Variants of a minibinder against LptC

The target is the LPS export ABC transporter periplasmic protein LptC, from Bdellovibrionota.

Target sequence: MIYYIFKNQIFSIFLSMAHLTAITFPERITDYVGGTEGDFKIYELNKRRSLVFEPKRKEIDCNFILFEKDAKYYFNIKYSDELASQDIEIKYAEACNLYSLITDKKEYQLFECPKSILFVNKTKSKVRVNGQDFLDRAFLSKGPPIFLNEKLIYHKGITYD

Starting binder sequence: NEIRKKLAINVDGETILFELIDAPGAGIARVVIKTEEKLSKEFIPKIIKKLFADGLEALKNKPVLDVLQSKRGGIHRTEITFERIN

Predicted complex (target, then binder):
């Protein structure tokens, strides 16, 4: 599974007791910190480009900070048998300063720039977009299809009803 | 004729949703921002500066004629009016 992350947006990583979760980053990790003793064990692989998480319990909900040479990235580590993946590849995405509206629905808006999509939730309830929960807004990559509550809403410049 | 666009701009880590109402025939352009909380008087100049810098060609280096704030139905409205010189 490929996950696109943005510097100004926290991303949730889901673990399951049913398997290990391997995460490969685009660049070498210089340091990391997160969790409490007893949450999970971390194995470093691939010359510190990959982390493998071994969950130790189901009550995992913690912050995790990843350091690279010139950047920090913020994650939440959570437990979910439904949402967990065995193998995650991280790619970096970029937000723009200016976005233009491309879809305006009762429940949400989509805005676009050359590099990314801005999703705005117009409801008062959390929504799930590509396996991540949002209350207000989210930056999203244009590469993968975008699913709102498992319904396709955007892919490769095309908006769906 | 006026041209209306719905846009978003990032200012100091905040995403500001706005409508640009461009009316060159009337000599003005207006940025309309609707928010649940009143935009502070300190934040509005930051928005204006960012609007000049980040590629709204219709607004680049245009004089600000007025800034009006009002509230209707629990929504705060901030209107920034720019002079549109040919």
């Amino acid at each position: 599974m490929i996950y696109y992350i943005f510097k100004n947006q926290i991303f949730s990583i889901f673990l399951s007791m049913a398997h290990l979760t391997a995460i490969t980053f685009p660049e070498r990790i210089t340091d990391y910190v997160g969790g409490t003793e007893g949450d999970f064990k971390i194995y470093e692989l691939n010359k510190r480009r990959s982390l493998v998480f071994e969950p130790k319990r189901k009550e995992i909900d913690c912050n995790f900070i990843l350091f690279e040479k010139d950047a920090k990235y913020y994650f939440n580590i959570k437990y979910s048998d439904e949402l967990a993946s065995q193998d995650i590849e991280i790619k970096y995405a970029e937000a723009c300063n200016l976005y233009s509206l491309i879809t305006d629905k009762k429940e949400y808006q989509l805005f676009e720039c050359p590099k990314s999509i801005l999703f705005v939730n117009k409801t008062k309830s959390k929504v799930r977009v590509n396996g991540q929960d949002f209350l207000d807004r989210a930056f999203l990559s244009k590469g993968p299809p975008i699913f709102l509550n498992e319904k396709l809403i955007y892919h490769k410049g095309i908006t769906y009803d | 004729n006026e041209i209306r666009k719905k846009l978003a701009i990032n200012v100091d880590g905040e995403t500001i949703l706005f409508e640009l109402i461009d009316a060159p025939g009337a000599g003005i352009a207006r940025v309309v921002i609707k928010t649940e909380e009143k935009l502070s008087k300190e934040f509005i100049p930051k928005i204006i500066k960012k609007l000049f810098a980040d590629g709204l060609e219709a607004l680049k280096n245009k004089p600000v004629l007025d800034v009006l704030q009002s509230k209707r139905g629990g929504i705060h409205r901030t209107e920034i009016t720019f002079e549109r010189i040919n």

All structures here are computational predictions, and all outcomes are calculated from the modelled interface rather than measured.

1. Q: What does T to V at position 15, in the binder's second strand, do to the starting design? A: Computed binding goes up. Threonine rests against target R137 alone, whereas valine also reaches L118 and F139 and forms a hydrogen bond from its backbone to R137. Trading a hydroxyl for a methyl probably suits these nonpolar neighbours. Elsewhere, binder K50 gains a hydrogen bond to target N97, and binder N10 settles against N97 while losing its bond to the target's C96 backbone. This variant becomes the template, the best design so far and the base for further mutations.

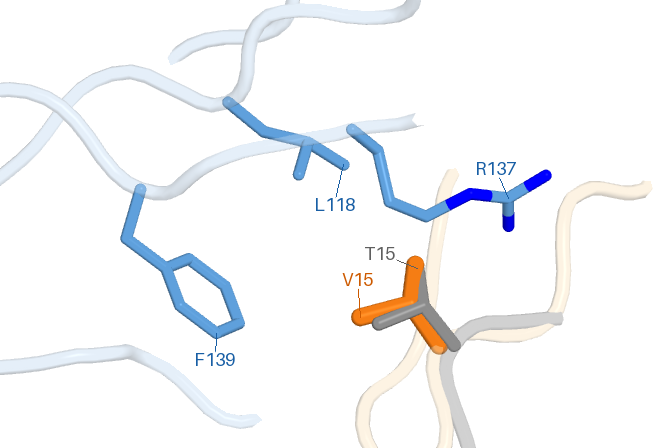
T to V at position 15, with the old side chain in gray, the new one in orange, and target L118, R137 and F139 in blue. Each close-up shows one of several predicted models, with close polar atoms joined by dashes; only those that persist from model to model count as bonds in the text.

2. Q: How does V to E at position 15 compare? A: It scores far below the template. Valine's contacts with target L118, R137 and F139 have no counterpart to inspect, because the variant cannot be placed reliably on the target. A charged carboxylate may be costly beside this largely nonpolar patch. V15 stays.

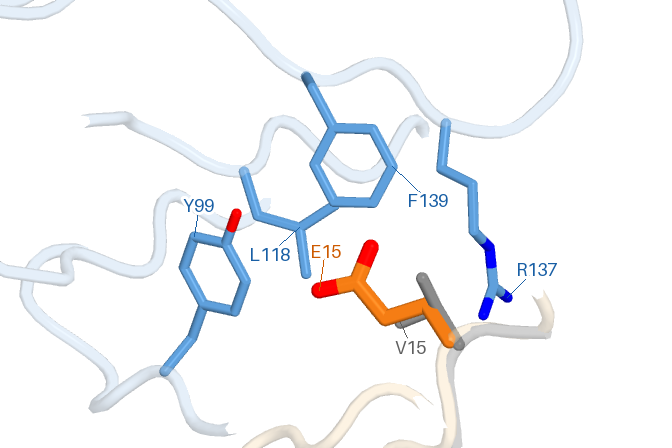
V to E at position 15, overlaid on the earlier design's pose, with target Y99, L118, R137 and F139.

3. Q: What follows from L to D at position 17, further along the second strand? A: Computed binding drops sharply. Leucine lies against target F111, V120 and R137, while the aspartate variant yields no trustworthy bound arrangement. A short, charged side chain is probably a poor cover for the aromatic and aliphatic surface here. The template keeps L17.

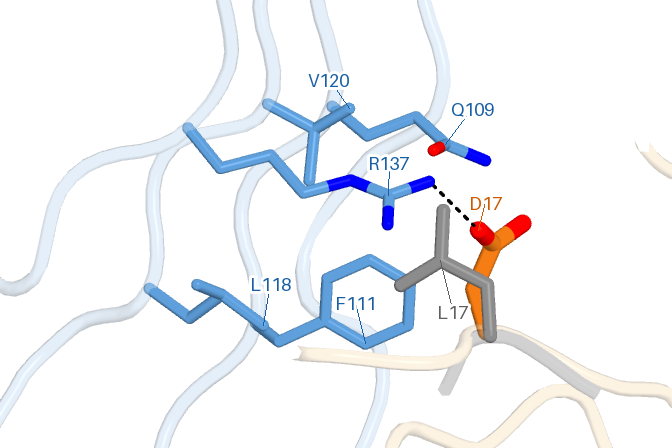
L to D at position 17, shown with target Q109, F111, L118, V120 and R137.

4. Q: What happens with L to Y at position 7, in the binder's first strand? A: The variant scores above the template. Leucine contacts target S100, and tyrosine spans both S100 and L98. Its broad ring plausibly covers more of the target strand, outweighing the contact that binder V15 loses with target L118. Y7 is carried forward.

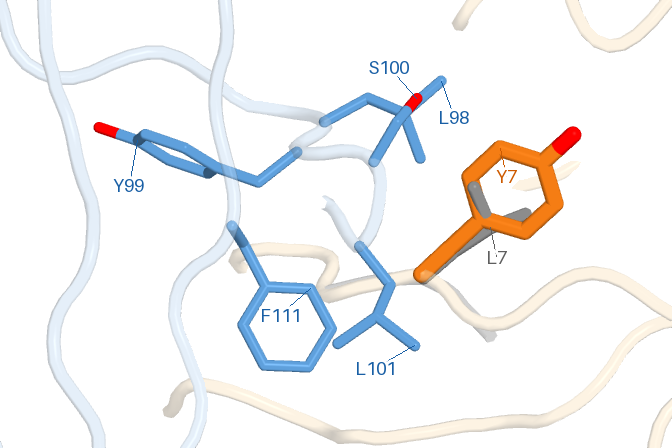
L to Y at position 7, beside target L98, Y99, S100, L101 and F111.

5. Q: And Y to V at position 7? A: Computed binding goes down steeply. The tyrosine's packing against target L98 and S100 gives way to a complex too uncertain to interpret. Valine generally suits strands, but its short, branched side chain may be unable to stand in for the ring. The template is unchanged.

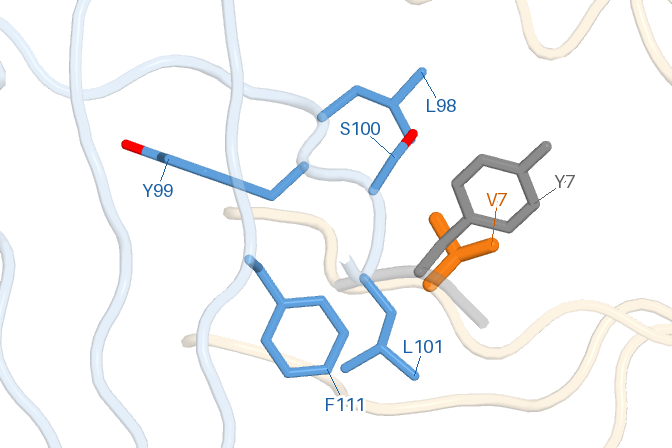
Target L98, Y99, S100, L101 and F111 around the mutation Y to V at position 7.

6. Q: What is the effect of N to I at position 10, in the first strand? A: Computed binding rises by a large margin. Asparagine touches target N97 and shares a backbone hydrogen bond with it. Isoleucine preserves both interactions and also meets target Y99 and F139. These aromatic rings likely favor a hydrocarbon neighbour over a polar amide. I10 joins the template.

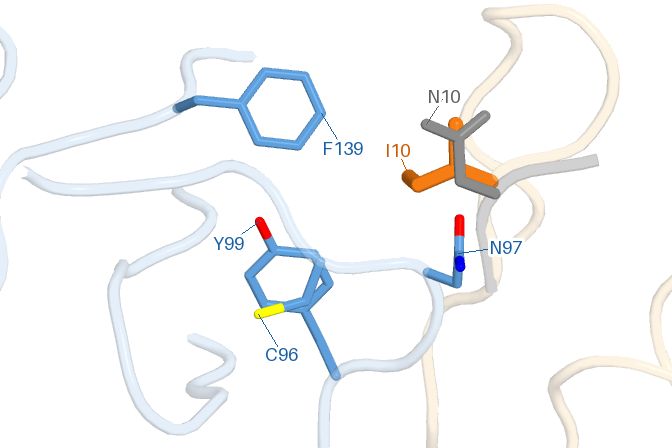
N to I at position 10, with target C96, N97, Y99 and F139.

7. Q: How does Y to S at position 7 fare? A: It scores below the template. Where tyrosine sits against target L98 and S100, serine only grazes L98, Y99, S100 and F111. Binder L56, in a loop, also loses its contact with target L98. Serine seems too small to cover this surface, and Y7 is retained.

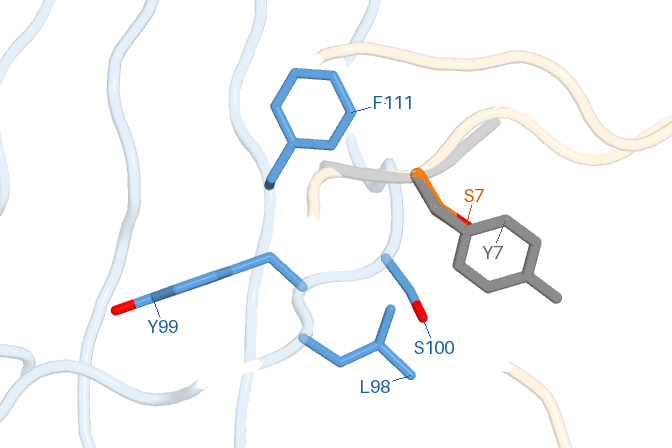
Y to S at position 7, near target L98, Y99, S100 and F111.

8. Q: What comes of pairing K to Y at position 6, in the first strand, with L to V at position 17? A: Together they send computed binding far down. Tyrosine keeps lysine's backbone hydrogen bond and packing with target L101 but, being uncharged, forfeits the salt bridge to target D104. The shorter valine still touches target F111 but no longer reaches V120 or R137, and binder V15 loses its backbone bond to R137. Either mutation could be responsible, since neither is tested alone. Neither is kept.

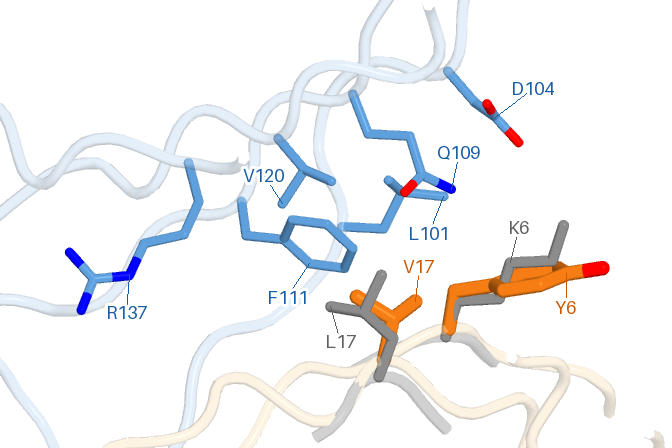
K to Y at position 6 and L to V at position 17, with target L101, D104, Q109, F111, V120 and R137.

9. Q: Where does I to L at position 9, in the first strand, leave the design? A: Computed binding is about the same. Isoleucine leans on target L98, whereas leucine merely brushes N97 and L98. That the looser contact makes so little difference suggests that this side chain's exact shape is of minor importance. I9 remains in the template.

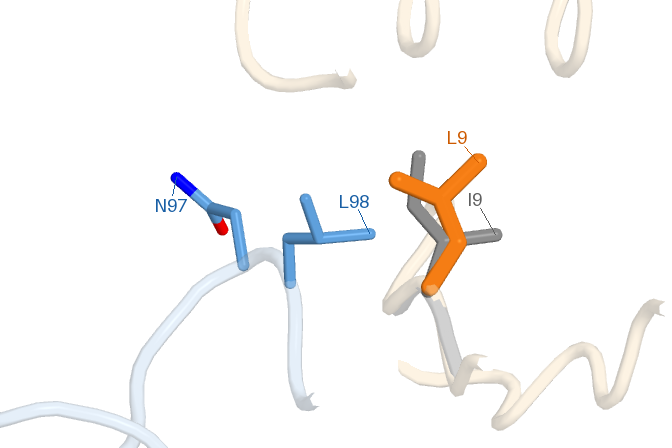
I to L at position 9, next to target N97 and L98.

10. Q: What does I to A at position 10 do? A: The variant lands far below the template. Alanine holds the backbone hydrogen bond with target N97 but gives up isoleucine's packing against N97, Y99 and F139. With that bond intact, the result points to nonpolar bulk as this position's main contribution. I10 stays.

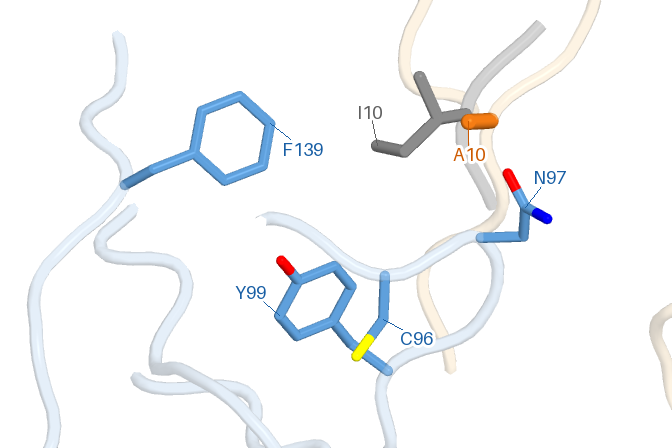
I to A at position 10, drawn with target C96, N97, Y99 and F139.

11. Q: How does the design respond to L to S at position 17? A: Its computed binding goes down. Leucine's packing with target F111, V120 and R137 dwindles to glancing contact with Q109 and F111. Other binder residues let go too: I10 stops packing against target N97, F18 leaves target L98, and V15 loses its backbone bond to target R137. Leucine may help seat the surrounding strands in a way that small, polar serine cannot. The template keeps L17.

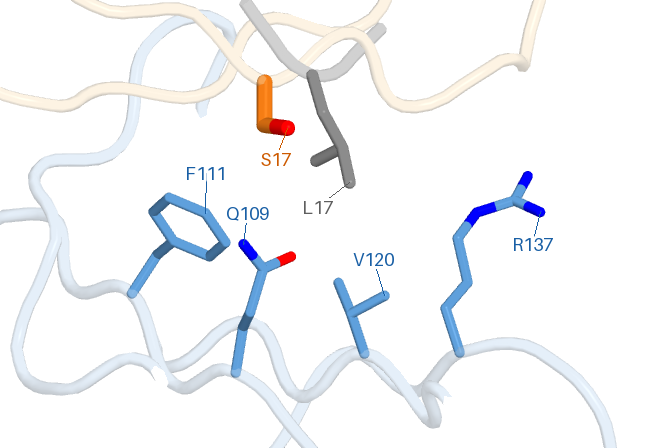
Target Q109, F111, V120 and R137 around L to S at position 17.

12. Q: What about V to D at position 15? A: It scores far below the template. In this template, valine contacts target L118 and R137 and bonds to R137 through its backbone. Aspartate stays against R137 and forms a salt bridge with it, but loses the L118 contact and the backbone bond. Binder G13 picks up a backbone bond to R137, while binder L17 parts from target V120. The charge pair apparently cannot repay the lost packing and the cost of drawing a carboxylate away from water. V15 is retained.

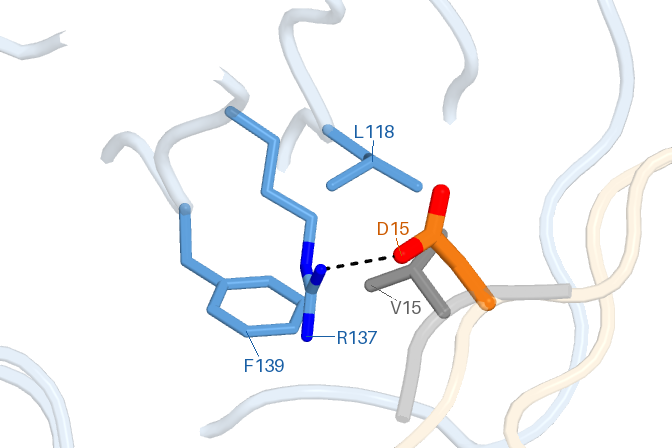
V to D at position 15, with target L118, R137 and F139.

13. Q: What results from D to V at position 54, in the first helix, together with P to R at position 63, in the fourth strand? A: Computed binding goes up. Aspartate touches target N97, and valine extends that contact to L98. Position 63 has no consistent target contact as either residue. Meanwhile, binder I10 loses its backbone bond and packing with target N97, and binder F18 comes off target L98. Nonpolar contact from V54 is a plausible source of the gain, but R63 could act through the binder's fold, and their effects cannot be separated. Both enter the template.

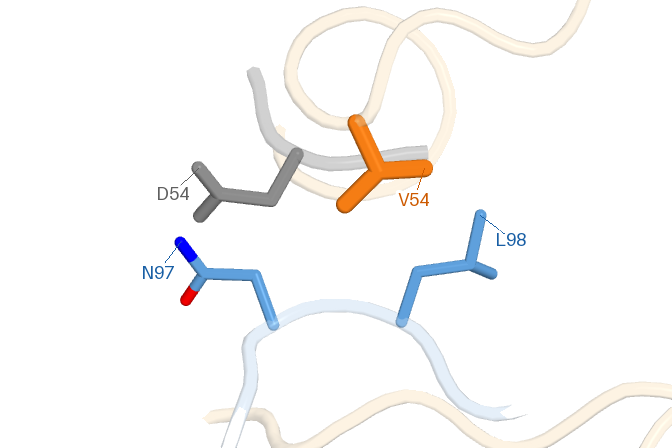
D to V at position 54, beside target N97 and L98.

14. Q: How does Y to I at position 7 compare with this template? A: Computed binding falls a long way. Isoleucine retains tyrosine's contact with target L98 but misses S100, and a new salt bridge between binder E36 and target K124 does not make up the difference. Size alone seems an incomplete explanation, since tiny serine has a milder effect on an earlier template. Branching next to the backbone, which isoleucine shares with valine, may fit poorly here. Y7 stays.

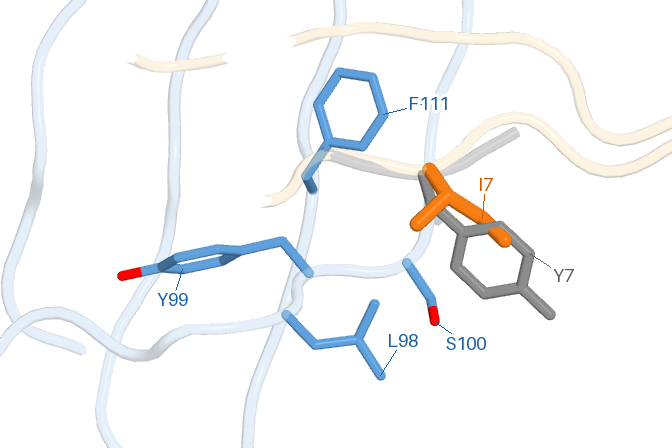
Y to I at position 7, shown with target L98, Y99, S100 and F111.

15. Q: What is the outcome of I to V at position 9? A: The variant scores roughly level with the template. Both side chains rest on target L98, and binder V15 regains contact with target L118. As with leucine, the position appears tolerant of a similar aliphatic residue. The template continues with I9.

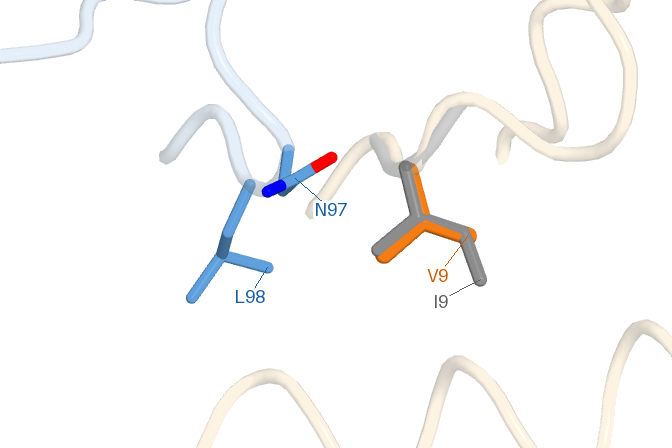
I to V at position 9, with target N97 and L98.

16. Q: What happens with A to L at position 8, in the first strand? A: There is a large drop in computed binding. Alanine shares a backbone hydrogen bond with target Y99 and touches F111. Leucine keeps both and adds packing against target Y99 and L118, but binder V15 loses its backbone bond to target R137, and binder L17 loses target V120. The extra bulk may wedge the second strand away from the target, so that local gains cost the wider fit. A8 is kept.

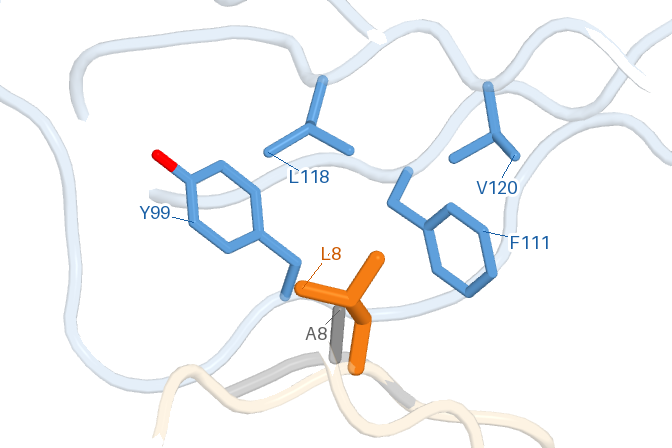
A to L at position 8, among target Y99, F111, L118 and V120.

17. Q: What does V to E at position 15 do on the present template? A: It scores below the template. This time the complex can be interpreted: glutamate preserves valine's packing with target R137 and F139 and its backbone bond to R137, adding contact with L118 and a salt bridge to R137. Binder L17 also reaches R137. These contacts do not explain the decline, though the cost of partly burying a charge would fit every acidic variant at this position. V15 stays.

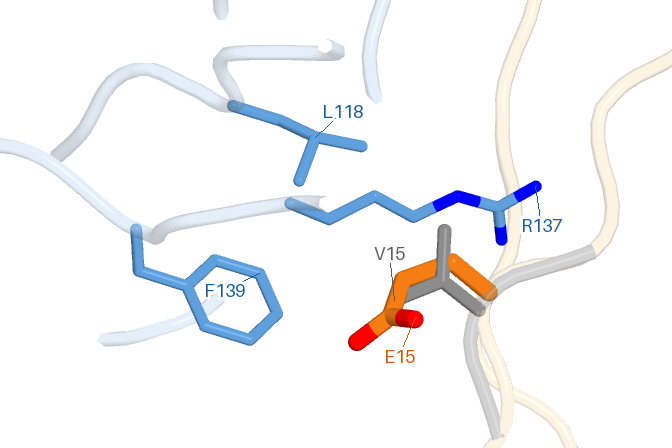
V to E at position 15, alongside target L118, R137 and F139.

The best design overall is variant 13, which scores far above the start and has a confidently predicted interface. It carries L to Y at position 7, N to I at position 10, T to V at position 15, D to V at position 54 and P to R at position 63.

Final binder sequence: NEIRKKYAIIVDGEVILFELIDAPGAGIARVVIKTEEKLSKEFIPKIIKKLFAVGLEALKNKRVLDVLQSKRGGIHRTEITFERIN

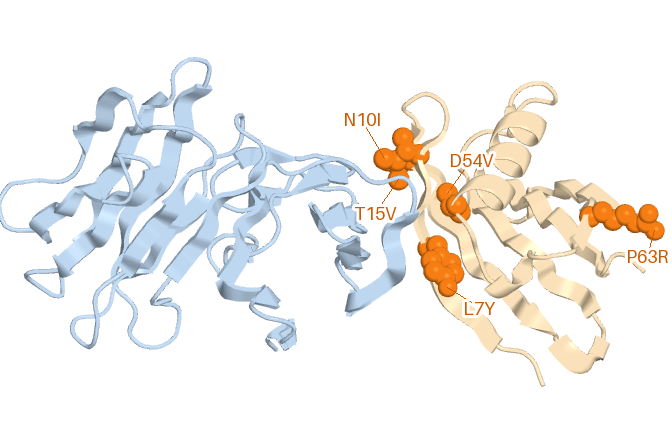
The whole final complex, with the target in pale blue, the binder in pale orange, and side chains that differ from the start as orange spheres.

The predictions favor a binder whose first strand pairs with the target's backbone, K6 with target L101 and A8 with target Y99, supported by nonpolar side chains of the appropriate size. Position 7 does best with tyrosine lying across target L98 and S100, and position 10 with a bulky isoleucine against target F139. Position 8 prefers alanine to the larger leucine. In the second strand, the preference is for valine at 15, beside target R137 and F139, and leucine at 17, reaching target F111 and V120. Position 9 accepts isoleucine, leucine or valine. Lysine at 6, with its salt bridge to target D104, and valine at 54, against target N97 and L98, are reasonable to keep, although the evidence for each comes from paired mutations.

The predictions disfavor small or beta-branched residues at 7, extra bulk at 8, alanine or asparagine at 10, and short polar or charged residues at 17. They also disfavor acidic residues at 15, even when these form a salt bridge with target R137.